The binder covered a largely hydrophobic surface of V-type ATP synthase subunit F from Bacillota, made up of several strands, the helices flanking them, a connecting loop and the N-terminal segment. The binder was a nanobody, and both chains are numbered sequentially here, without an antibody scheme. All structures were computed, and effects on binding were predicted from those modelled interfaces rather than measured.

Target sequence: MPKYKIAVIGDKDSILGFKTIGVDTYPVTSSEEALAVLKKLAASDCGVIFLTEELAGELEDVVNELNKRFLPAVVLIPNSKGTLGIGIDQIKKNVEKAIGADILFRKEG

Starting nanobody: QLQLVESGGGLVQAGGSMRLSCAASRNTIYDLMGWHRQAPGKQRELVAKIFLTTPTYADSVKGRFTISRDNTKNTVYLQMNSLKVEDTAVYYCAAASLDEGPTYWGQGTQVTVSS

This is the structural model for those sequences.
């Protein structure tokens, strides 16, 4: 029973904190780098790929094509500059809570 | 053992609406739930999926279909509006937890849209 990977692609400042909750981080500085990472992750066992919104604008077709599959889910997130980091922190908390809830129900079941 | 039970399918006139439901038999919250469909002679294709609270839709259903979930009932819904004959297919529910694969699939429910 394979465990699926959770990955995040974006600028270093926006994504570095995701490492602490078990998310594979891929810091990039351009849409070209993000595309290369997306292609690599698409060939892997990723369940979810988070992508910062400013990178996604030039990658819309690739993101749409990947999302035609059930896995991975490519989910757009704001970067830290746009909302003083509040949006990214909330997404991080939601992922952390979901992982914790799954563990709780697995123990009970 | 996990079972996914689809309900709500049937016959509907073009332009009509229908709501599909899929309930998981275990009291487990799944990170990703969704719907795929397969029309006769065609490959199974995504209709909609929802990761936590974020939905994704196939282009062919955007603006017409809405996916939602009720975690207290371990149920995902697909509200289908403005139905077209091209939407005729067997609709399959899918669910996955990222911590413990694998992906689970239901047995499917038939949706038939008549002109």
């Amino acid at each position: 029973m394979p465990k699926y990977k959770i990955a995040v692609i974006g600028d270093k400042d926006s994504i570095l904190g995701f490492k602490t909750i078990g998310v594979d981080t891929y810091p990039v500085t351009s849409s070209e780098e993000a595309l290369a990472v997306l292609k690599k992750l698409a060939a892997s066992d990723c369940g979810v790929i988070f992508l910062t919104e400013e990178l996604a604008g030039e990658l819309e077709d690739v993101v749409n094509e990947l999302n035609k599959r059930f896995l991975p889910a490519v989910v757009l997130i704001p970067n830290s500059k746009g909302t003083l980091g509040i949006g990214i922190d909330q997404i991080k908390k939601n992922v952390e809570k979901a992982i914790g809830a799954d563990i709780l129900f697995r123990k009970e079941g | 053992q996990l079972q996914l039970v689809e309900s709500g399918g049937g016959l509907v006139q073009a332009g009509g609406s229908m709501r599909l439901s899929c309930a998981a038999s275990r009291n487990t919250i799944y990170d990703l739930m969704g719907w795929h469909r397969q029309a006769p002679g065609k490959q199974r294709e995504l209709v909609a999926k929802i990761f936590l609270t974020t939905p994704t839709y196939a282009d062919s259903v955007k603006g017409r279909f809405t996916i939602s979930r009720d975690n207290t009932k371990n149920t995902v819904y697909l509200q289908m509006n403005s139905l077209k004959v091209e939407d005729t297919a067997v609709y399959y529910c899918a669910a996955a937890s990222l911590d413990e694969g694998p992906t689970y699939w239901g047995q499917g429910t038939q949706v038939t849209v008549s002109s």

Trial 1 made K49D and A95L in the starting design, and predicted binding was greatly reduced. In CDR2, K49 had hydrogen-bonded to the target backbone at N67, R69, F70 and P72, and to the N67 side chain, while A95 in CDR3 only grazed target F70. The variant could not be placed reliably. Aspartate cannot replace lysine as a hydrogen-bond donor, a likely cause, though the substitutions were not separated.

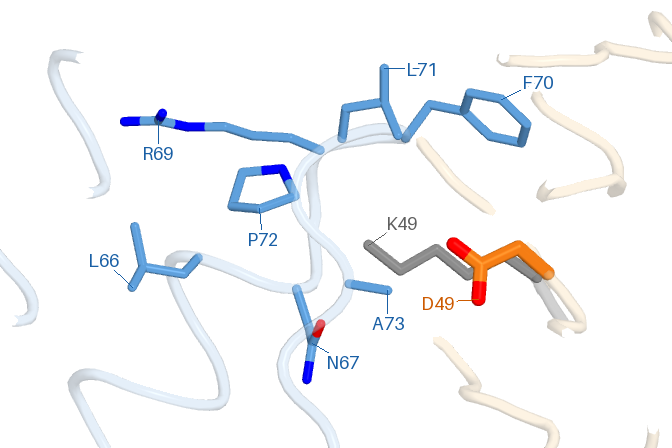
K49D overlaid on the earlier pose near target N67, R69, F70 and P72, with the old side chain gray, the new one orange and target residues blue. Here and below, any dashes link polar atoms that lie close in one sampled model; the text counts only contacts that most of the models share.

Trial 2 paired T54I with S97D and left predicted binding essentially unchanged. In CDR2, isoleucine kept threonine's contact with target V75 and also reached I91. Binder position 97 stayed peripheral, and binder G101 lost its backbone hydrogen bond to target P2. The starting design remained the running best.

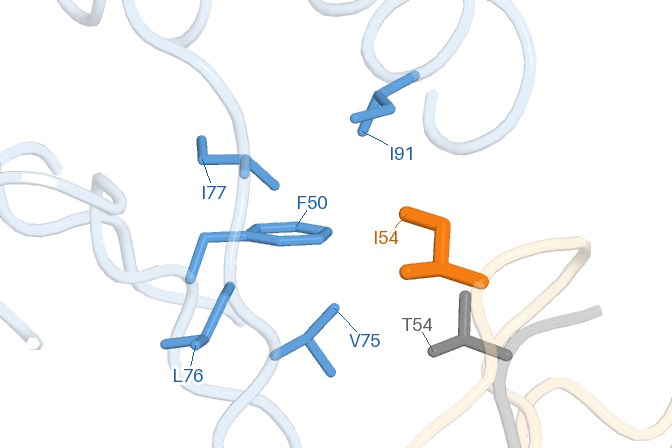
T54I beside target V75 and I91.

In trial 3, D99S and T103V in CDR3 improved predicted binding. Binder D99 had placed a negative charge near target D102, whereas serine hydrogen-bonded to it. Valine kept threonine's contact with target F70 and added L71. Either relief of repulsion or extra hydrophobic contact could explain the gain, and both substitutions were carried forward.

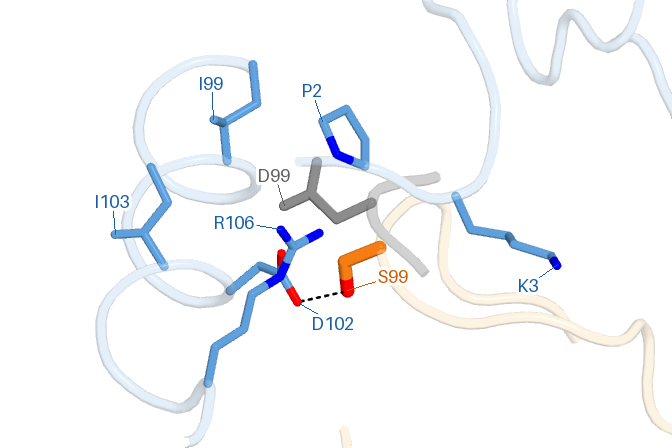
D99S near target K3, D102 and R106.

Trial 4 introduced A94I and L98D, making the design far less likely to bind, by the model. Binder position 94 still touched target F70. In CDR3, L98 had rested against target Y4, I6, G47 and V48, with backbone hydrogen bonds to K3 and Y4. Aspartate touched only target K3, and the binder shifted, probably because a charge suits that hydrophobic patch poorly.

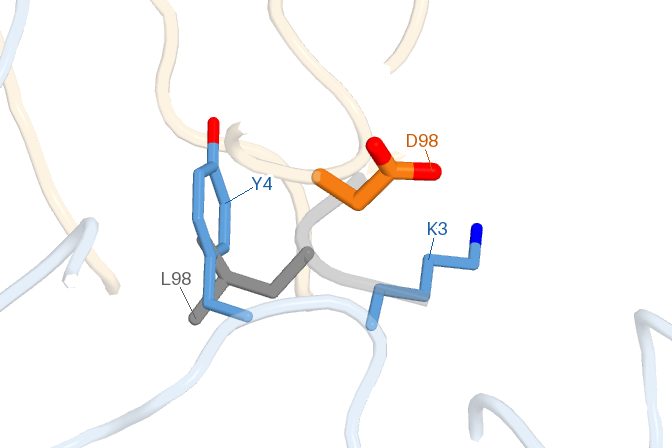
L98D near target K3 and Y4, with the old binder overlaid on the new pose.

With K49M and A95M in trial 5, predicted binding was sharply reduced. No dependable binding arrangement emerged. Methionine resembles lysine's hydrocarbon stem but lacks the ammonium group that bonded to the target backbone around F70. That loss seemed a likelier cause than the change to binder A95, which had made little contact.

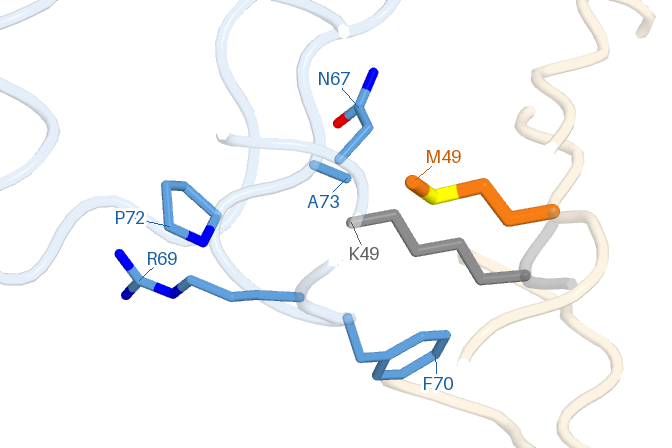
K49M beside target N67, R69, F70 and P72.

Trial 6 combined G34Y and S99N, which reduced predicted binding. Asparagine preserved serine's hydrogen bond to target D102. In CDR1, tyrosine turned a glancing contact with target F70 into packing and a hydrogen bond to its backbone, but binder L32 lost its contacts with target F70, L71 and A73. The large ring may have displaced a useful neighbour.

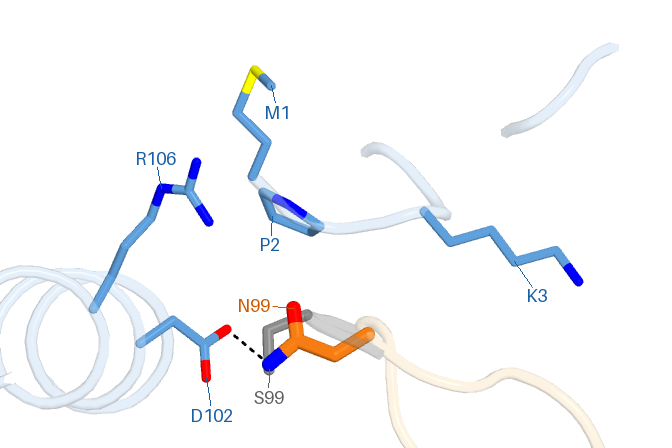
S99N near target K3, D102 and R106.

Predicted binding was about unchanged by I29A and S99D in trial 7. Neither residue at CDR1 position 29 made a lasting target contact. Aspartate gave up the hydrogen bond to target D102 and restored the like-charge pairing at little apparent cost, hinting that serine was not the whole reason for the gain in trial 3.

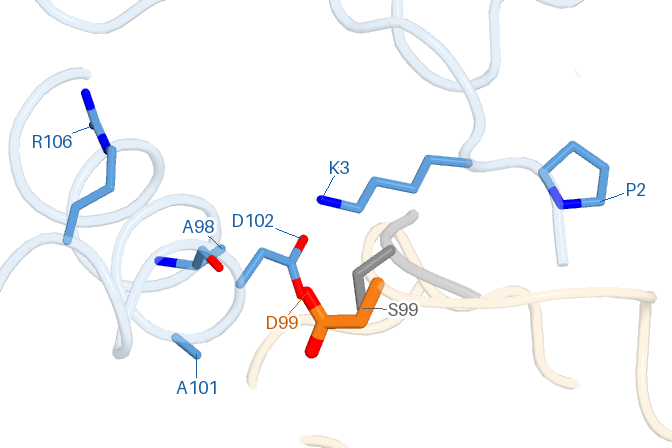
S99D near target K3, A101 and D102.

Trial 8 tested A95R with S99Y, and predicted binding was reduced. Arginine, like alanine, scarcely reached target F70. Tyrosine lay against target D102 and R106 without serine's hydrogen bond. Binder Y30 gained helix contacts, but binder K49, F51 and V103 each lost an interaction, suggesting that the added bulk disturbed the fit elsewhere.

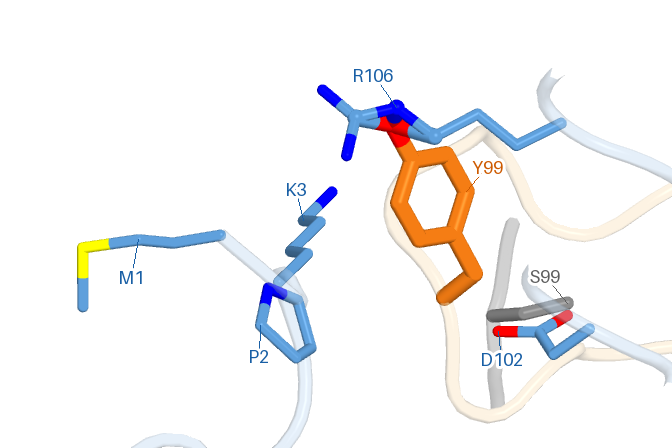
S99Y beside target D102 and R106.

In trial 9, D31T and L52E made the design less likely to bind, by the model. Position 31 in CDR1 lost its faint contact with target A98. In CDR2, leucine had leaned on target N94, which glutamate hardly reached, and binder L98 also lost target G47. Replacing a packed nonpolar side chain with a charged one may have been the cost.

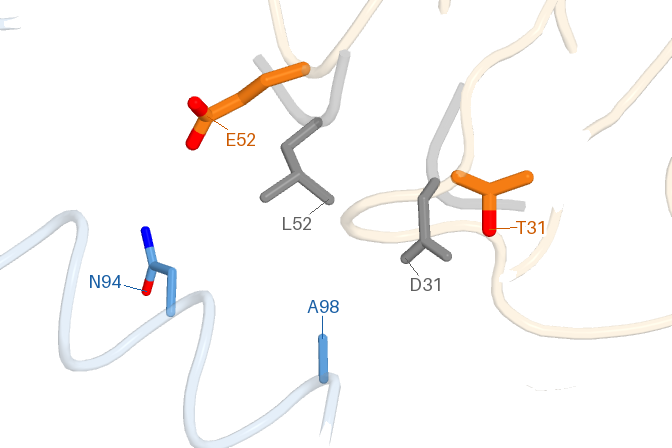
L52E and D31T near target N94 and A98.

Trial 10 brought G34L and V103L, with a large reduction in predicted binding. Binder G34 had sat just beside target F70, and binder V103 had touched both F70 and L71. Enlarging both may have crowded this target loop, but the variant's placement was too uncertain to show it.

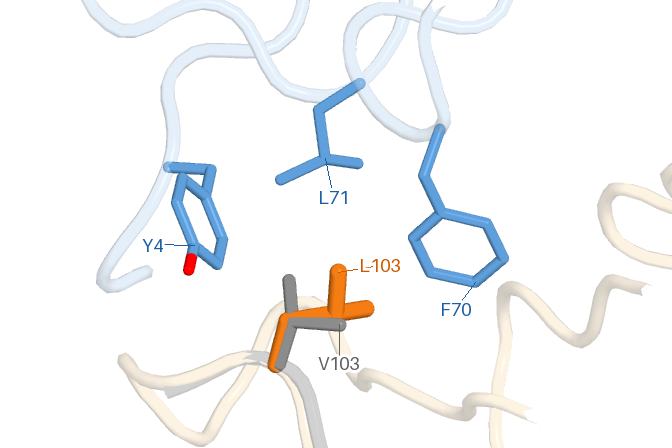
V103L overlaid on the earlier pose near target Y4, F70 and L71.

After K49A and F51M in trial 11, the design was much less likely to bind, by the model. Alanine removed lysine's hydrogen-bonding group, while methionine replaced a ring that had covered target V48, F50 and V75. No reliable complex was predicted, and the shares of these two CDR2 changes could not be told apart.

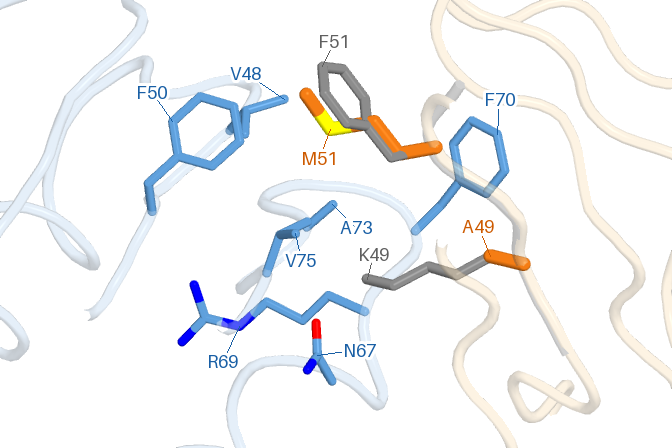
K49A and F51M overlaid on the earlier pose near target V48, F50, N67 and F70.

Trial 12 made L98F and S99G, and predicted binding was reduced. Phenylalanine touched target Y4 and I6 but lacked leucine's backbone hydrogen bonds and its contacts with target G47 and V48. Glycine lost the bond to target D102 and may have loosened CDR3, so the ring alone could not be blamed.

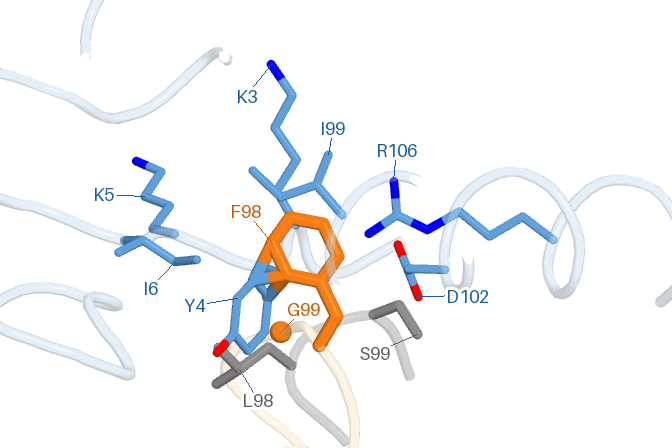
L98F and S99G near target Y4, I6 and D102.

L32I and T56S, in trial 13, left predicted binding much as it was. In CDR1, isoleucine held target F70 and L71 but gave up A73, which binder F51 picked up. In CDR2, serine made less contact with target N67 than threonine had. These conservative changes appeared mostly to redistribute the packing.

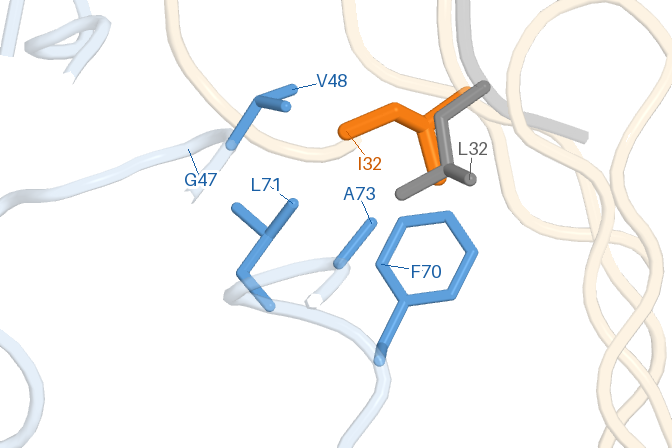
L32I beside target F70, L71 and A73.

Trial 14 joined S99D to P102R, with no clear change in predicted binding. Aspartate traded the hydrogen bond to target D102 for a salt bridge to target K3, perhaps offsetting the repulsion between the acids. At binder position 102 in CDR3, arginine only brushed target Y4, as proline had.

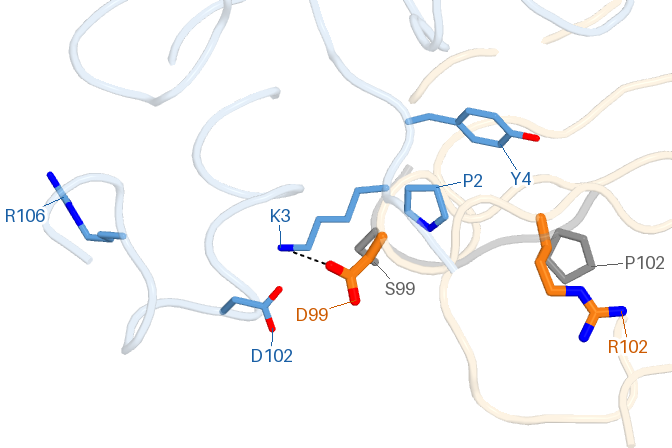
S99D and P102R near target K3, Y4 and D102.

In trial 15, T56Q and A95M left predicted binding roughly unchanged. Glutamine added hydrogen bonds to target N67 and the V74 backbone, but binder L98 lost its backbone bond to target Y4, and binder F51 lost target V75. Methionine remained at the fringe of target F70. Its tolerance here pointed to K49M as the main problem in trial 5.

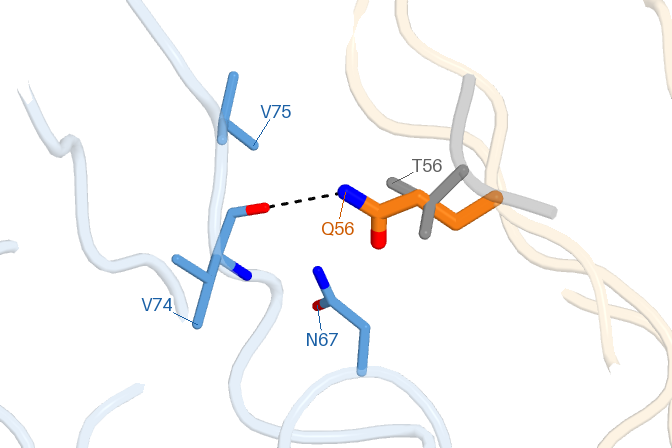
T56Q beside target N67, V74 and V75.

Trial 16 put L98I and G101F into CDR3 and reduced predicted binding. Of leucine's contacts, isoleucine retained only packing with target I6 and the backbone bond to Y4. Phenylalanine reached target M1, P2 and Y4, where glycine had contributed little. The β-branched isoleucine may have fitted the patch too poorly for those additions to compensate.

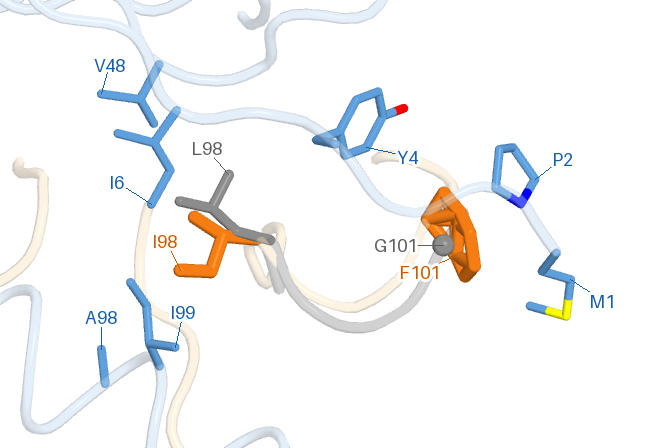
L98I and G101F near target M1, P2, Y4 and I6.

Predicted binding was greatly reduced by K49Y and S99N in trial 17. The model found no trustworthy placement for the binder. Asparagine had kept the bond to target D102 in trial 6, so suspicion fell on tyrosine, whose bulky ring and single hydroxyl are unlikely to reproduce lysine's network. The running best was still the design from trial 3.

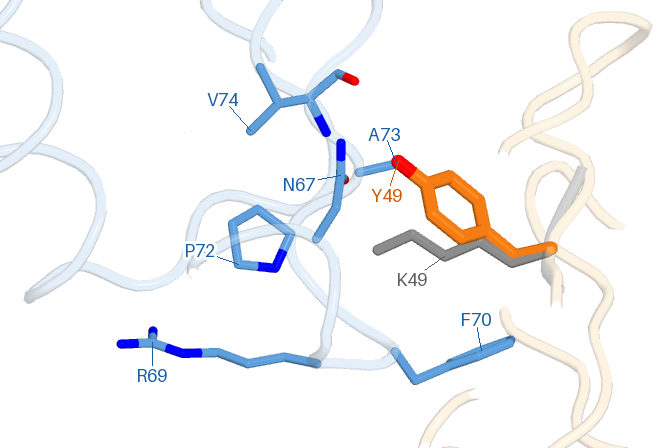
K49Y overlaid on the earlier pose near target N67, R69, F70 and P72.

Trial 18 combined T56V with P102R, making the design more likely to bind, by the model. Valine, shaped like threonine but nonpolar, kept the contact with target N67. Arginine reached target M1, where proline had only skimmed Y4. Framework H36 gained target R69, while three other binder residues lost contacts, so the contacts did not clearly explain the gain. Both substitutions were carried forward.

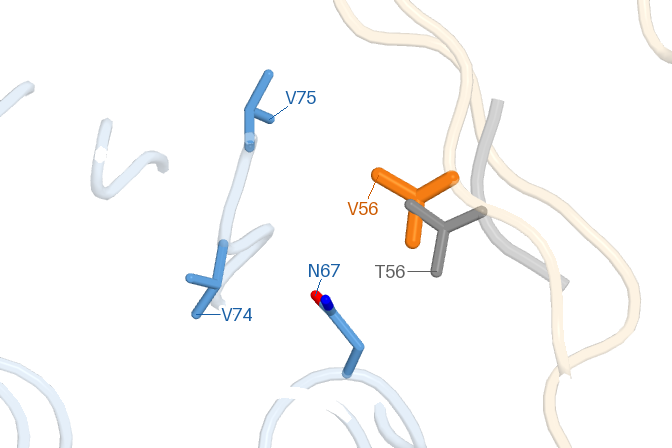
T56V beside target N67, V74 and V75.

In trial 19, T28I and L98F improved predicted binding, and both were kept. Phenylalanine preserved the backbone bond to target Y4 and covered Y4, I6, G47 and V48, whereas leucine in the running best reached only the first two. Binder I28 made no lasting contact, but its CDR1 neighbours N27, I29 and Y30 gained target F105, A98 and I6, respectively. The contrast with trial 12 suggested that the ring's value depended on its surroundings, possibly including binder S99.

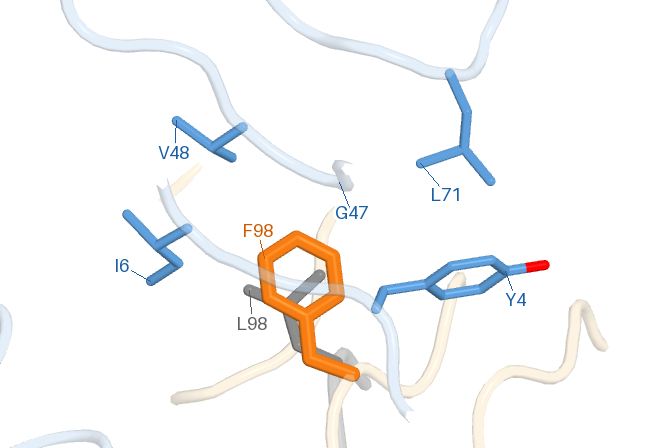
L98F among target Y4, I6, G47 and V48.

The design from trial 19 was the best overall. It carried T28I, T56V, L98F, D99S, P102R and T103V, its interface was modelled with confidence, and its predicted binding was greatly improved over the start.

Final nanobody: QLQLVESGGGLVQAGGSMRLSCAASRNIIYDLMGWHRQAPGKQRELVAKIFLTTPVYADSVKGRFTISRDNTKNTVYLQMNSLKVEDTAVYYCAAASFSEGRVYWGQGTQVTVSS

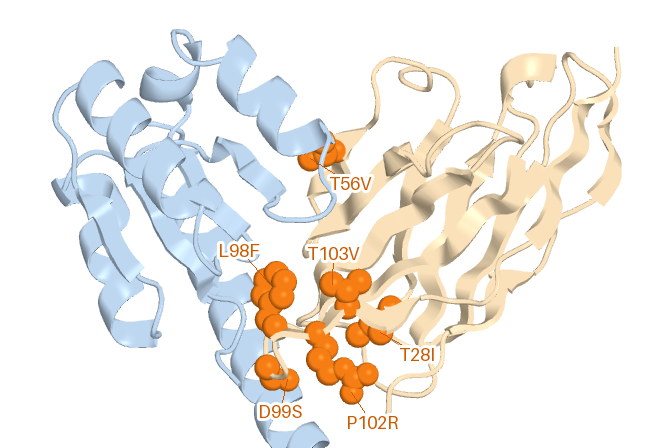
The whole final complex, with the target pale blue, the binder pale orange and side chains that differ from the start as orange spheres.

Above all, the predictions favored lysine at binder position 49, donating hydrogen bonds to target N67 and the backbone around F70. Every variant that replaced it fared far worse, although each carried a second substitution. They also favored leucine or, in a suitable setting, phenylalanine at binder position 98, covering target Y4, I6, G47 and V48 with a backbone bond to Y4. Binder F51 supplied an aromatic contact with the target strands, while binder L32, A94 and V103 gave target F70 a nonpolar surround, with glycine retained at binder position 34.

The edges were more forgiving. Binder position 99 accepted serine or aspartate, position 56 took several side chains, with valine in the best design, and position 102 accepted arginine. The predictions argued against aspartate or isoleucine at binder position 98, bulk at 34 and, less certainly, glutamate at 52 and tyrosine or glycine at 99. These inferences all rested on paired substitutions, and extra contacts alone were no assurance of improved predicted binding.